# Fitting a helical minibinder to RuvC

How do you hold on to a protein surface where greasy side chains lie among lysines and exposed backbone? The nonpolar parts need covering, while any polar group that gets buried needs a partner to replace the water it loses. That was the problem posed by this site on the crossover junction endodeoxyribonuclease RuvC from the Parcubacteria group.

Here is the target: MIILGIDPGSSRIGYGVIEKKPGNIRLIKAGVIEIKTKKTSLKYATLASELENLLKKCRPDIAAIEKLYFSKNQKTAMEVAGAIGVIMYVISKSGVPLREYAPQQIKKAITGFGSADKATVAKMSCALLNIKDIPGPDDVSDAVAIAITAAHHNQTLTPPLKST

And here is the starting design, a minibinder of 66 residues: DDDDDDDEHTELLHQVYRNIVKNRNKDKDFLKLFLKVLKRKIERGGSEIRSLYRQVEALLEEIERQ

All the structures and binding outcomes here came from computation, and none was measured. Mutations are always in the binder, and a residue such as M124 belongs to the target unless I label it otherwise.

The starting design met the site with two helices. Helix 1 lay across the target's A127 and L128 and reached N130, while helix 2 covered T120, K123, M124 and the loop carrying F113. Each mutant was built from, and compared with, the best design up to that point, which I will call the incumbent.

## The surface around T111 and F113

We begin in helix 2 with V to L at position 37, which was predicted to be advantageous. Valine had rested against T111 and M124. Leucine kept both and reached F113 as well, although binder E8 slipped off H152 and binder L33 off M124. The extra carbon probably let the side chain span the gap between the target's helices and its aromatic loop residue. This mutant became the incumbent.

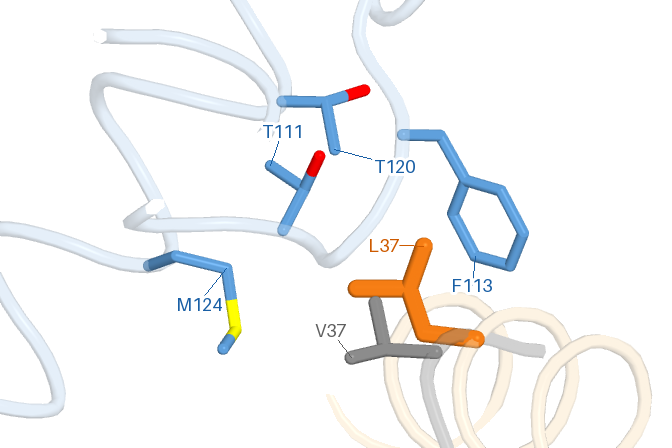
V to L at position 37 beside T111, F113, T120 and M124, with the old side chain gray, the new one orange and target residues blue. Each close-up shows one of several predicted models, with close polar atoms joined by dashes; the text follows the consensus of the predictions, so the two can differ.

Next came H to I at position 9, L to M at position 12 and K to R at position 32, and together they outperformed the incumbent in silico. Histidine had touched T111 and G112, hydrogen bonding to the G112 backbone; isoleucine gave up that bond and lay against K108 and G112. Methionine kept leucine's contacts with L128 and H152 and added I110 and T111, as a long, flexible side chain can. Position 32 had no steady contact either way.

Elsewhere, binder R40 gained a hydrogen bond to S115 and binder K41 met F113, while binder R44 lost its bond to G112. Broader nonpolar coverage may explain the gain, but no single mutation can claim it. All three were carried forward.

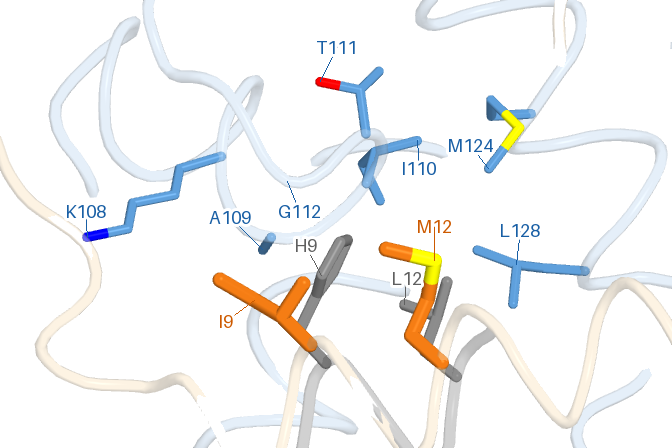
L to M at position 12 and H to I at position 9, among K108, I110, T111, G112 and L128.

## Helix 1 and the margins of the site

E to P at position 11 was predicted to be harmful. Neither residue had a steady contact with the target, but look at the neighbors: binder I9 left K108, binder M12 left T111 and binder Q15 left L128. Proline has no backbone NH to donate within a helix, so it plausibly distorted the stretch presenting those side chains.

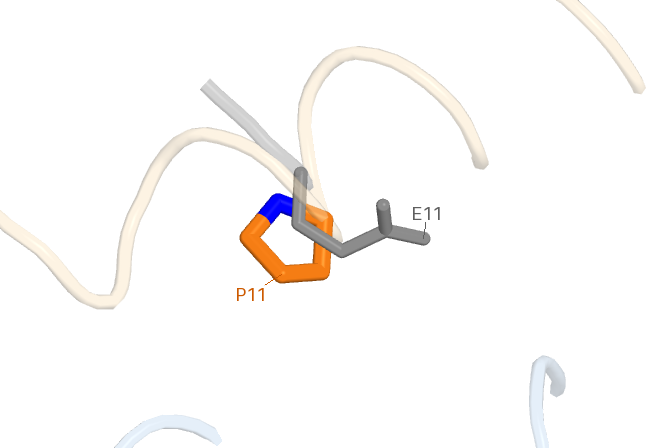
E to P at position 11, with no target residue close enough to draw.

A mutant combining E to D at position 8, V to L at position 16 and N to D at position 23 was predicted to bind far worse. It could not be placed on the target with confidence, so we have only the old contacts to reason from. Glutamate had grazed H152 and H153, valine had sat against A127 and L128, and asparagine had hydrogen bonded to N130. Leucine might have crowded a close fit, or aspartate at 23 might have missed the amide's hydrogen bond donor, but these possibilities were not separated.

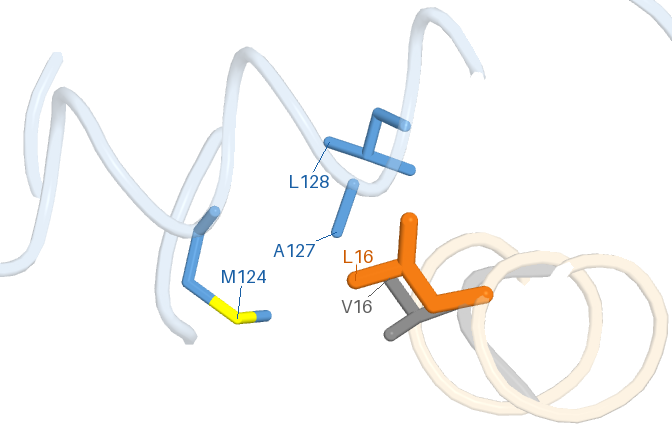
V to L at position 16 near M124, A127 and L128, with the mutant overlaid on the incumbent's pose.

Over in helix 2, R to E at position 44 was predicted to be tolerated. Both residues leaned on F113, which suggests that the contact relied on the side chain's carbon stem and cared little about its charge. With no clear gain, arginine stayed.

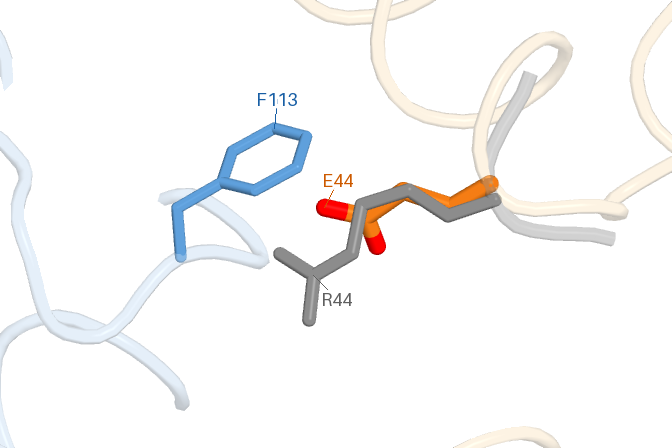
R to E at position 44, next to F113.

D to E at position 5 likewise made no real difference in silico. Aspartate had brushed H153, and the longer glutamate brushed K108 instead. One marginal contact had replaced another, and the incumbent stood.

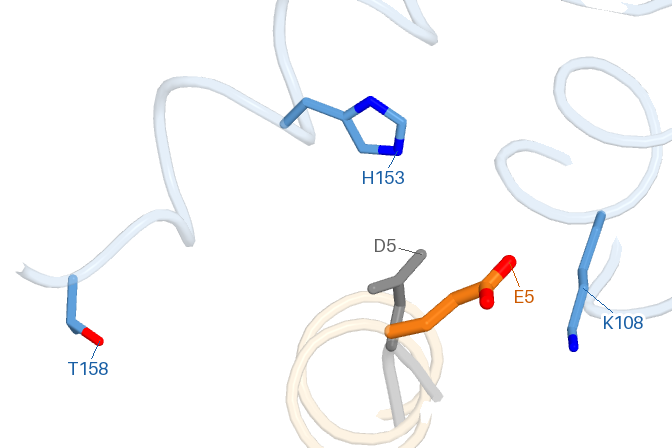
D to E at position 5, with K108, H153 and T158.

## M124 and its surroundings

The pair L to F at position 13 and F to L at position 30 was predicted to bind better. Leucine at 13 had hardly reached M124, whereas phenylalanine settled against both M124 and T111. At 30, the smaller leucine kept K123 and A127 but released M124. In effect, the aromatic ring covering that methionine moved from helix 2 to helix 1.

Binder D27 also formed a salt bridge with K123, binder Q15 bonded to the G23 backbone, and binder L37 gained contact with T111. The two mutations may have let the helices seat more closely, though neither was tested alone. The pair became part of the incumbent.

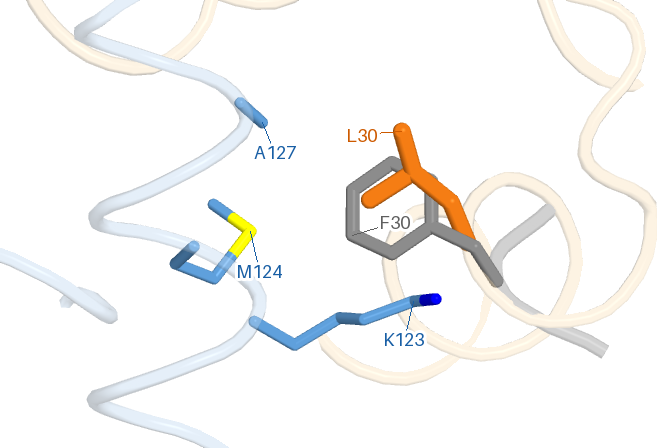
F to L at position 30, beside K123, M124 and A127.

V to A at position 56, in helix 3, was predicted to be harmless. Neither residue engaged the target. Yet binder F13 lost T111 and M124, and binder F34 lost M124, so the contacts do not explain the unchanged outcome. Valine was retained.

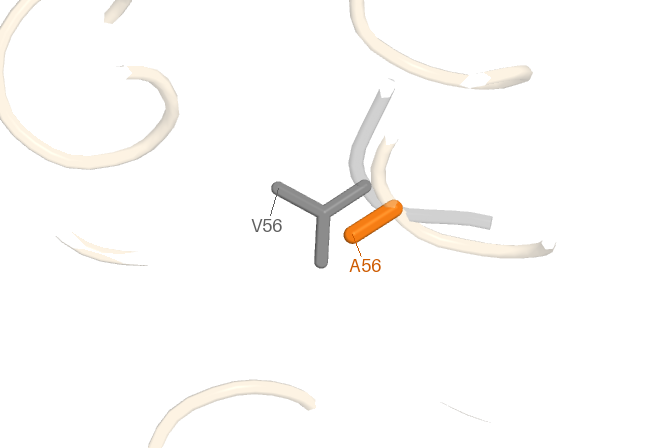
V to A at position 56, where no target residue is near enough to show.

With Q to L at position 15 and N to Q at position 23, predicted binding stayed about level. Leucine could not keep glutamine's hydrogen bond to G23, but it held L128 and added I25. Glutamine at 23 preserved the bond to N130, while binder M12 lost H152. The gains and losses perhaps cancelled, and neither mutation was kept.

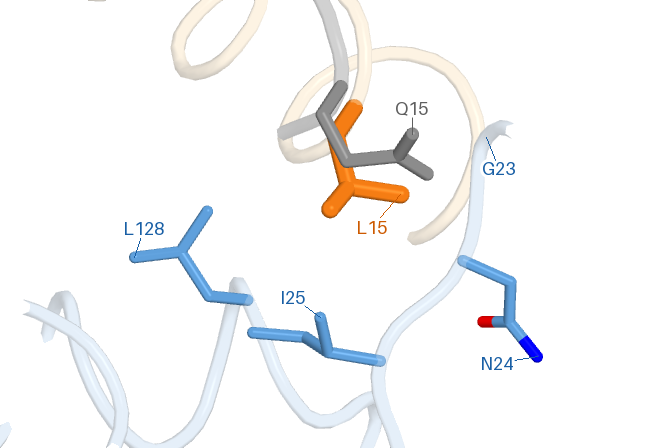
Q to L at position 15, among G23, N24, I25 and L128.

## The K108 edge and the F113 loop

D to E at position 5, now paired with E to P at position 11, underperformed in silico. In this incumbent, binder D5 made a salt bridge with K108, and glutamate failed to keep it. Position 11 still touched nothing steadily, but binder I9 shifted from K108 to T111, binder M12 left T111, and binder Q15 lost its bond to G23. The resemblance to the earlier proline mutant points to helix distortion, although the missing salt bridge could have contributed.

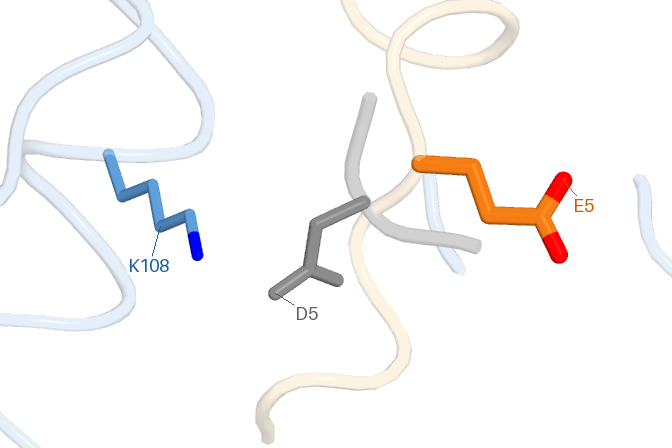
D to E at position 5, alongside K108.

Taken together, L to A at position 33 and L to K at position 37 were predicted to be severely damaging, and no reliable bound arrangement emerged. Leucine at 33 had covered T120 and K123, while leucine at 37 had nestled among T111, F113, T120 and M124. Alanine would offer less surface, and lysine would bring a charge into a largely nonpolar hollow. Either could have been costly.

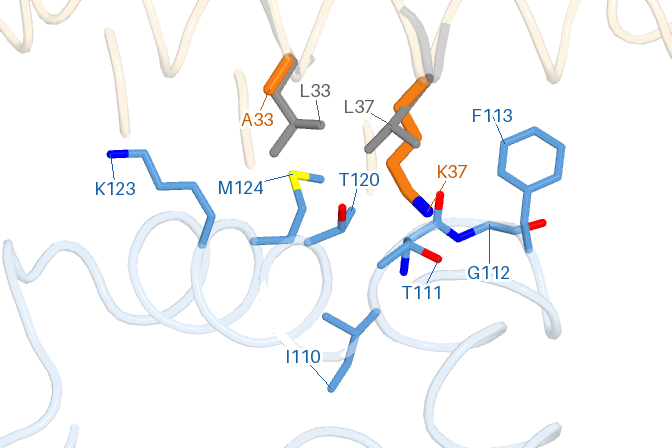
L to K at position 37 and L to A at position 33, superimposed on the incumbent's pose near T111, F113, T120, K123 and M124.

Then came I to Q at position 9, R to K at position 32 and L to I at position 37, a combination that underperformed by a wide margin in silico. Glutamine exchanged packing against K108 and G112 for hydrogen bonds to the backbone of K108 and A109. Position 32 remained out of contact. Isoleucine kept T111 and M124 but missed F113 and T120, perhaps because it branches nearer the backbone than leucine does.

Binder E8 gained a salt bridge with K20 and contact with H152, but binder D5 lost its salt bridge, and binder M12 and F13 both left T111. The new polar contacts apparently could not make up for what was lost.

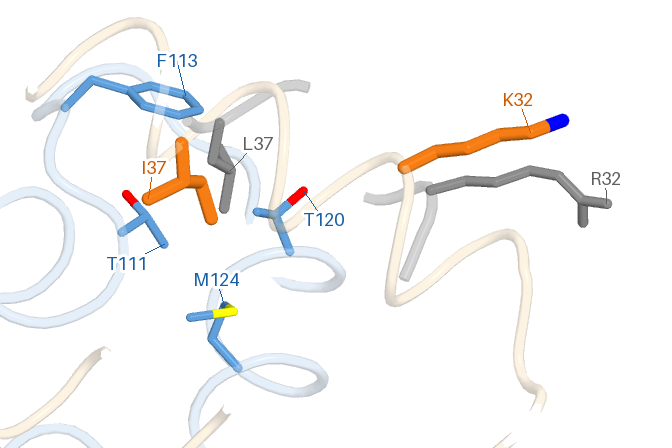
L to I at position 37 and R to K at position 32, with T111, F113, T120 and M124.

## Across both binding helices

F to N at position 13, V to M at position 16 and R to P at position 40 yielded a mutant predicted to bind much worse, with no trustworthy placement on the target. Phenylalanine had covered T111 and M124, valine had fitted against M124, A127 and L128, and arginine had leaned on F113 while bonding to S115. Lost nonpolar surface, crowding and a bent helix 2 are all plausible causes.

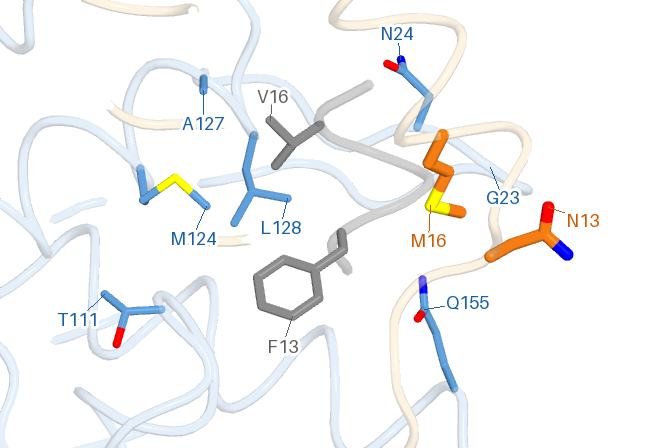
V to M at position 16 and F to N at position 13, laid onto the incumbent's pose near T111, M124, A127 and L128.

E to P at position 11, tried alone on this incumbent, was again predicted to be harmful. The position still had no steady partner, yet binder I9 moved from K108 to T111 and binder M12 lost T111. Proline was therefore enough to cause trouble without the mutation at position 5.

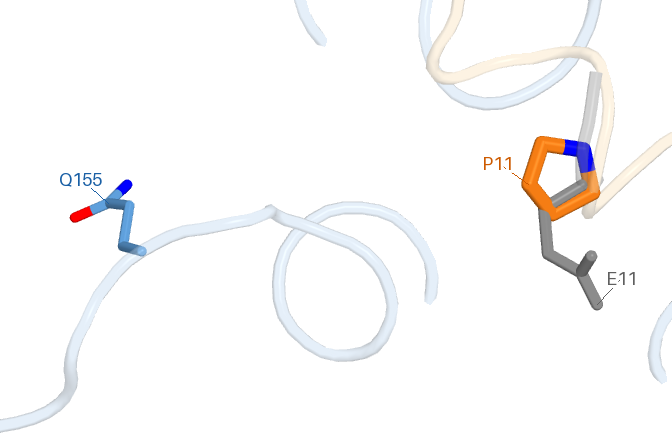
E to P at position 11, with Q155.

D to A at position 2 with L to V at position 37 was predicted to be very damaging. Position 2 made no steady contact before or after. Valine, like isoleucine, held T111 and M124 but missed F113 and T120. Binder M12 also lost T111, binder Q15 its bond to G23 and binder K41 its contact with F113, though binder E8 gained H152. Since leucine had beaten valine in isolation, position 37 is the likelier cause.

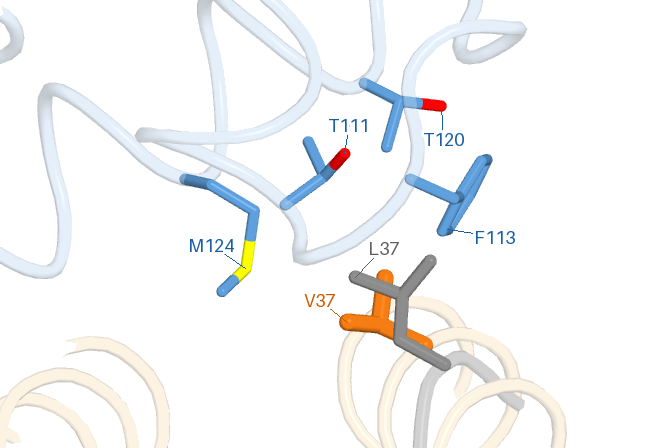
L to V at position 37, among T111, F113, T120 and M124.

The combination of E to D at position 8, L to M at position 30 and L to I at position 33 was predicted to bind worse. Aspartate gave up T156 and only grazed H152. Methionine matched leucine's contacts with K123 and A127, while isoleucine kept K123 but lost T120. Binder M12 gained M124. The uncovered T120 offers one possible explanation.

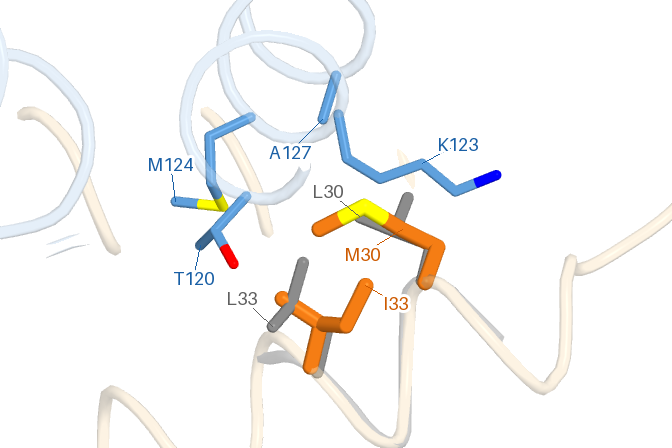
L to M at position 30 and L to I at position 33, beside T120, K123, M124 and A127.

On its own, E to D at position 8 was predicted to be tolerated. The shorter side chain again lost T156 and just skimmed H152 and Q155. This suggests that the preceding mutant's deficit came mainly from position 30, position 33 or both. Glutamate stayed.

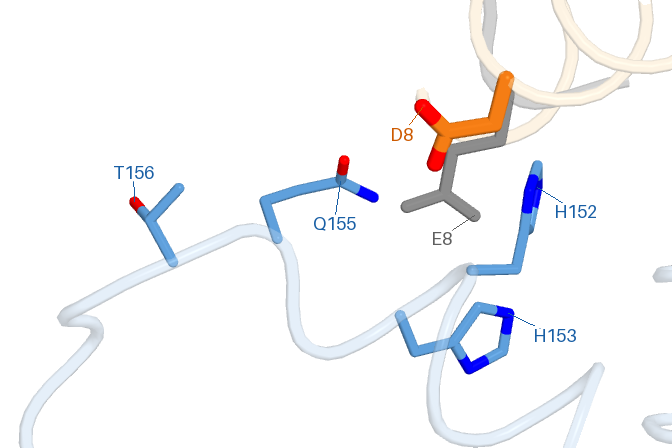
E to D at position 8, near H152, H153, Q155 and T156.

## The interface as a whole

The best design overall carried L37, I9, M12, R32, F13 and L30 as its changes to the binder. It was predicted to bind far better than the starting design, and its interface was modelled with confidence.

Here is its sequence: DDDDDDDEITEMFHQVYRNIVKNRNKDKDLLRLFLKLLKRKIERGGSEIRSLYRQVEALLEEIERQ

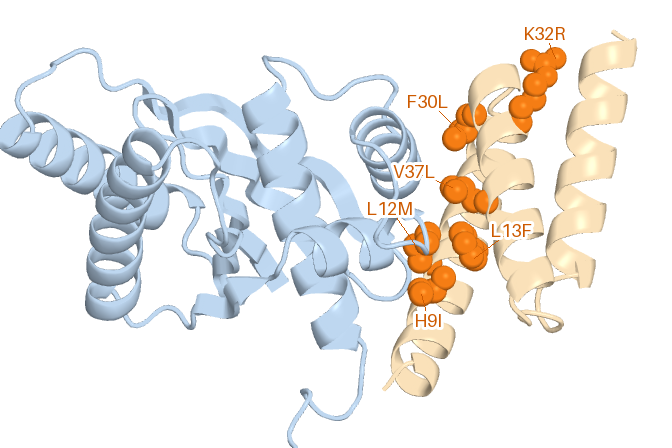
The final complex, with the target pale blue, the binder pale orange and side chains that differ from the start as orange spheres.

So what does this target want? The predictions favor a continuous nonpolar face over T111, F113, M124 and L128. The clearest preference was for leucine at position 37, which reached F113 where valine and isoleucine did not. Around it, the favored design placed isoleucine at 9, methionine at 12, phenylalanine at 13, a compact valine at 16 and leucines at 30 and 33, although those choices were only tested in combination.

At the rim, the models paired binder D5 and D27 with the target's K108 and K123, used amides at positions 19 and 23 for the backbone of A127 and L128 and for N130, and set binder R40 against S115. Positions 8, 15 and 44 allowed some variation. The predictions argue against proline within the binding helices, even at a position that does not touch the target, and against combinations that shrink the central nonpolar side chains or make them polar or charged.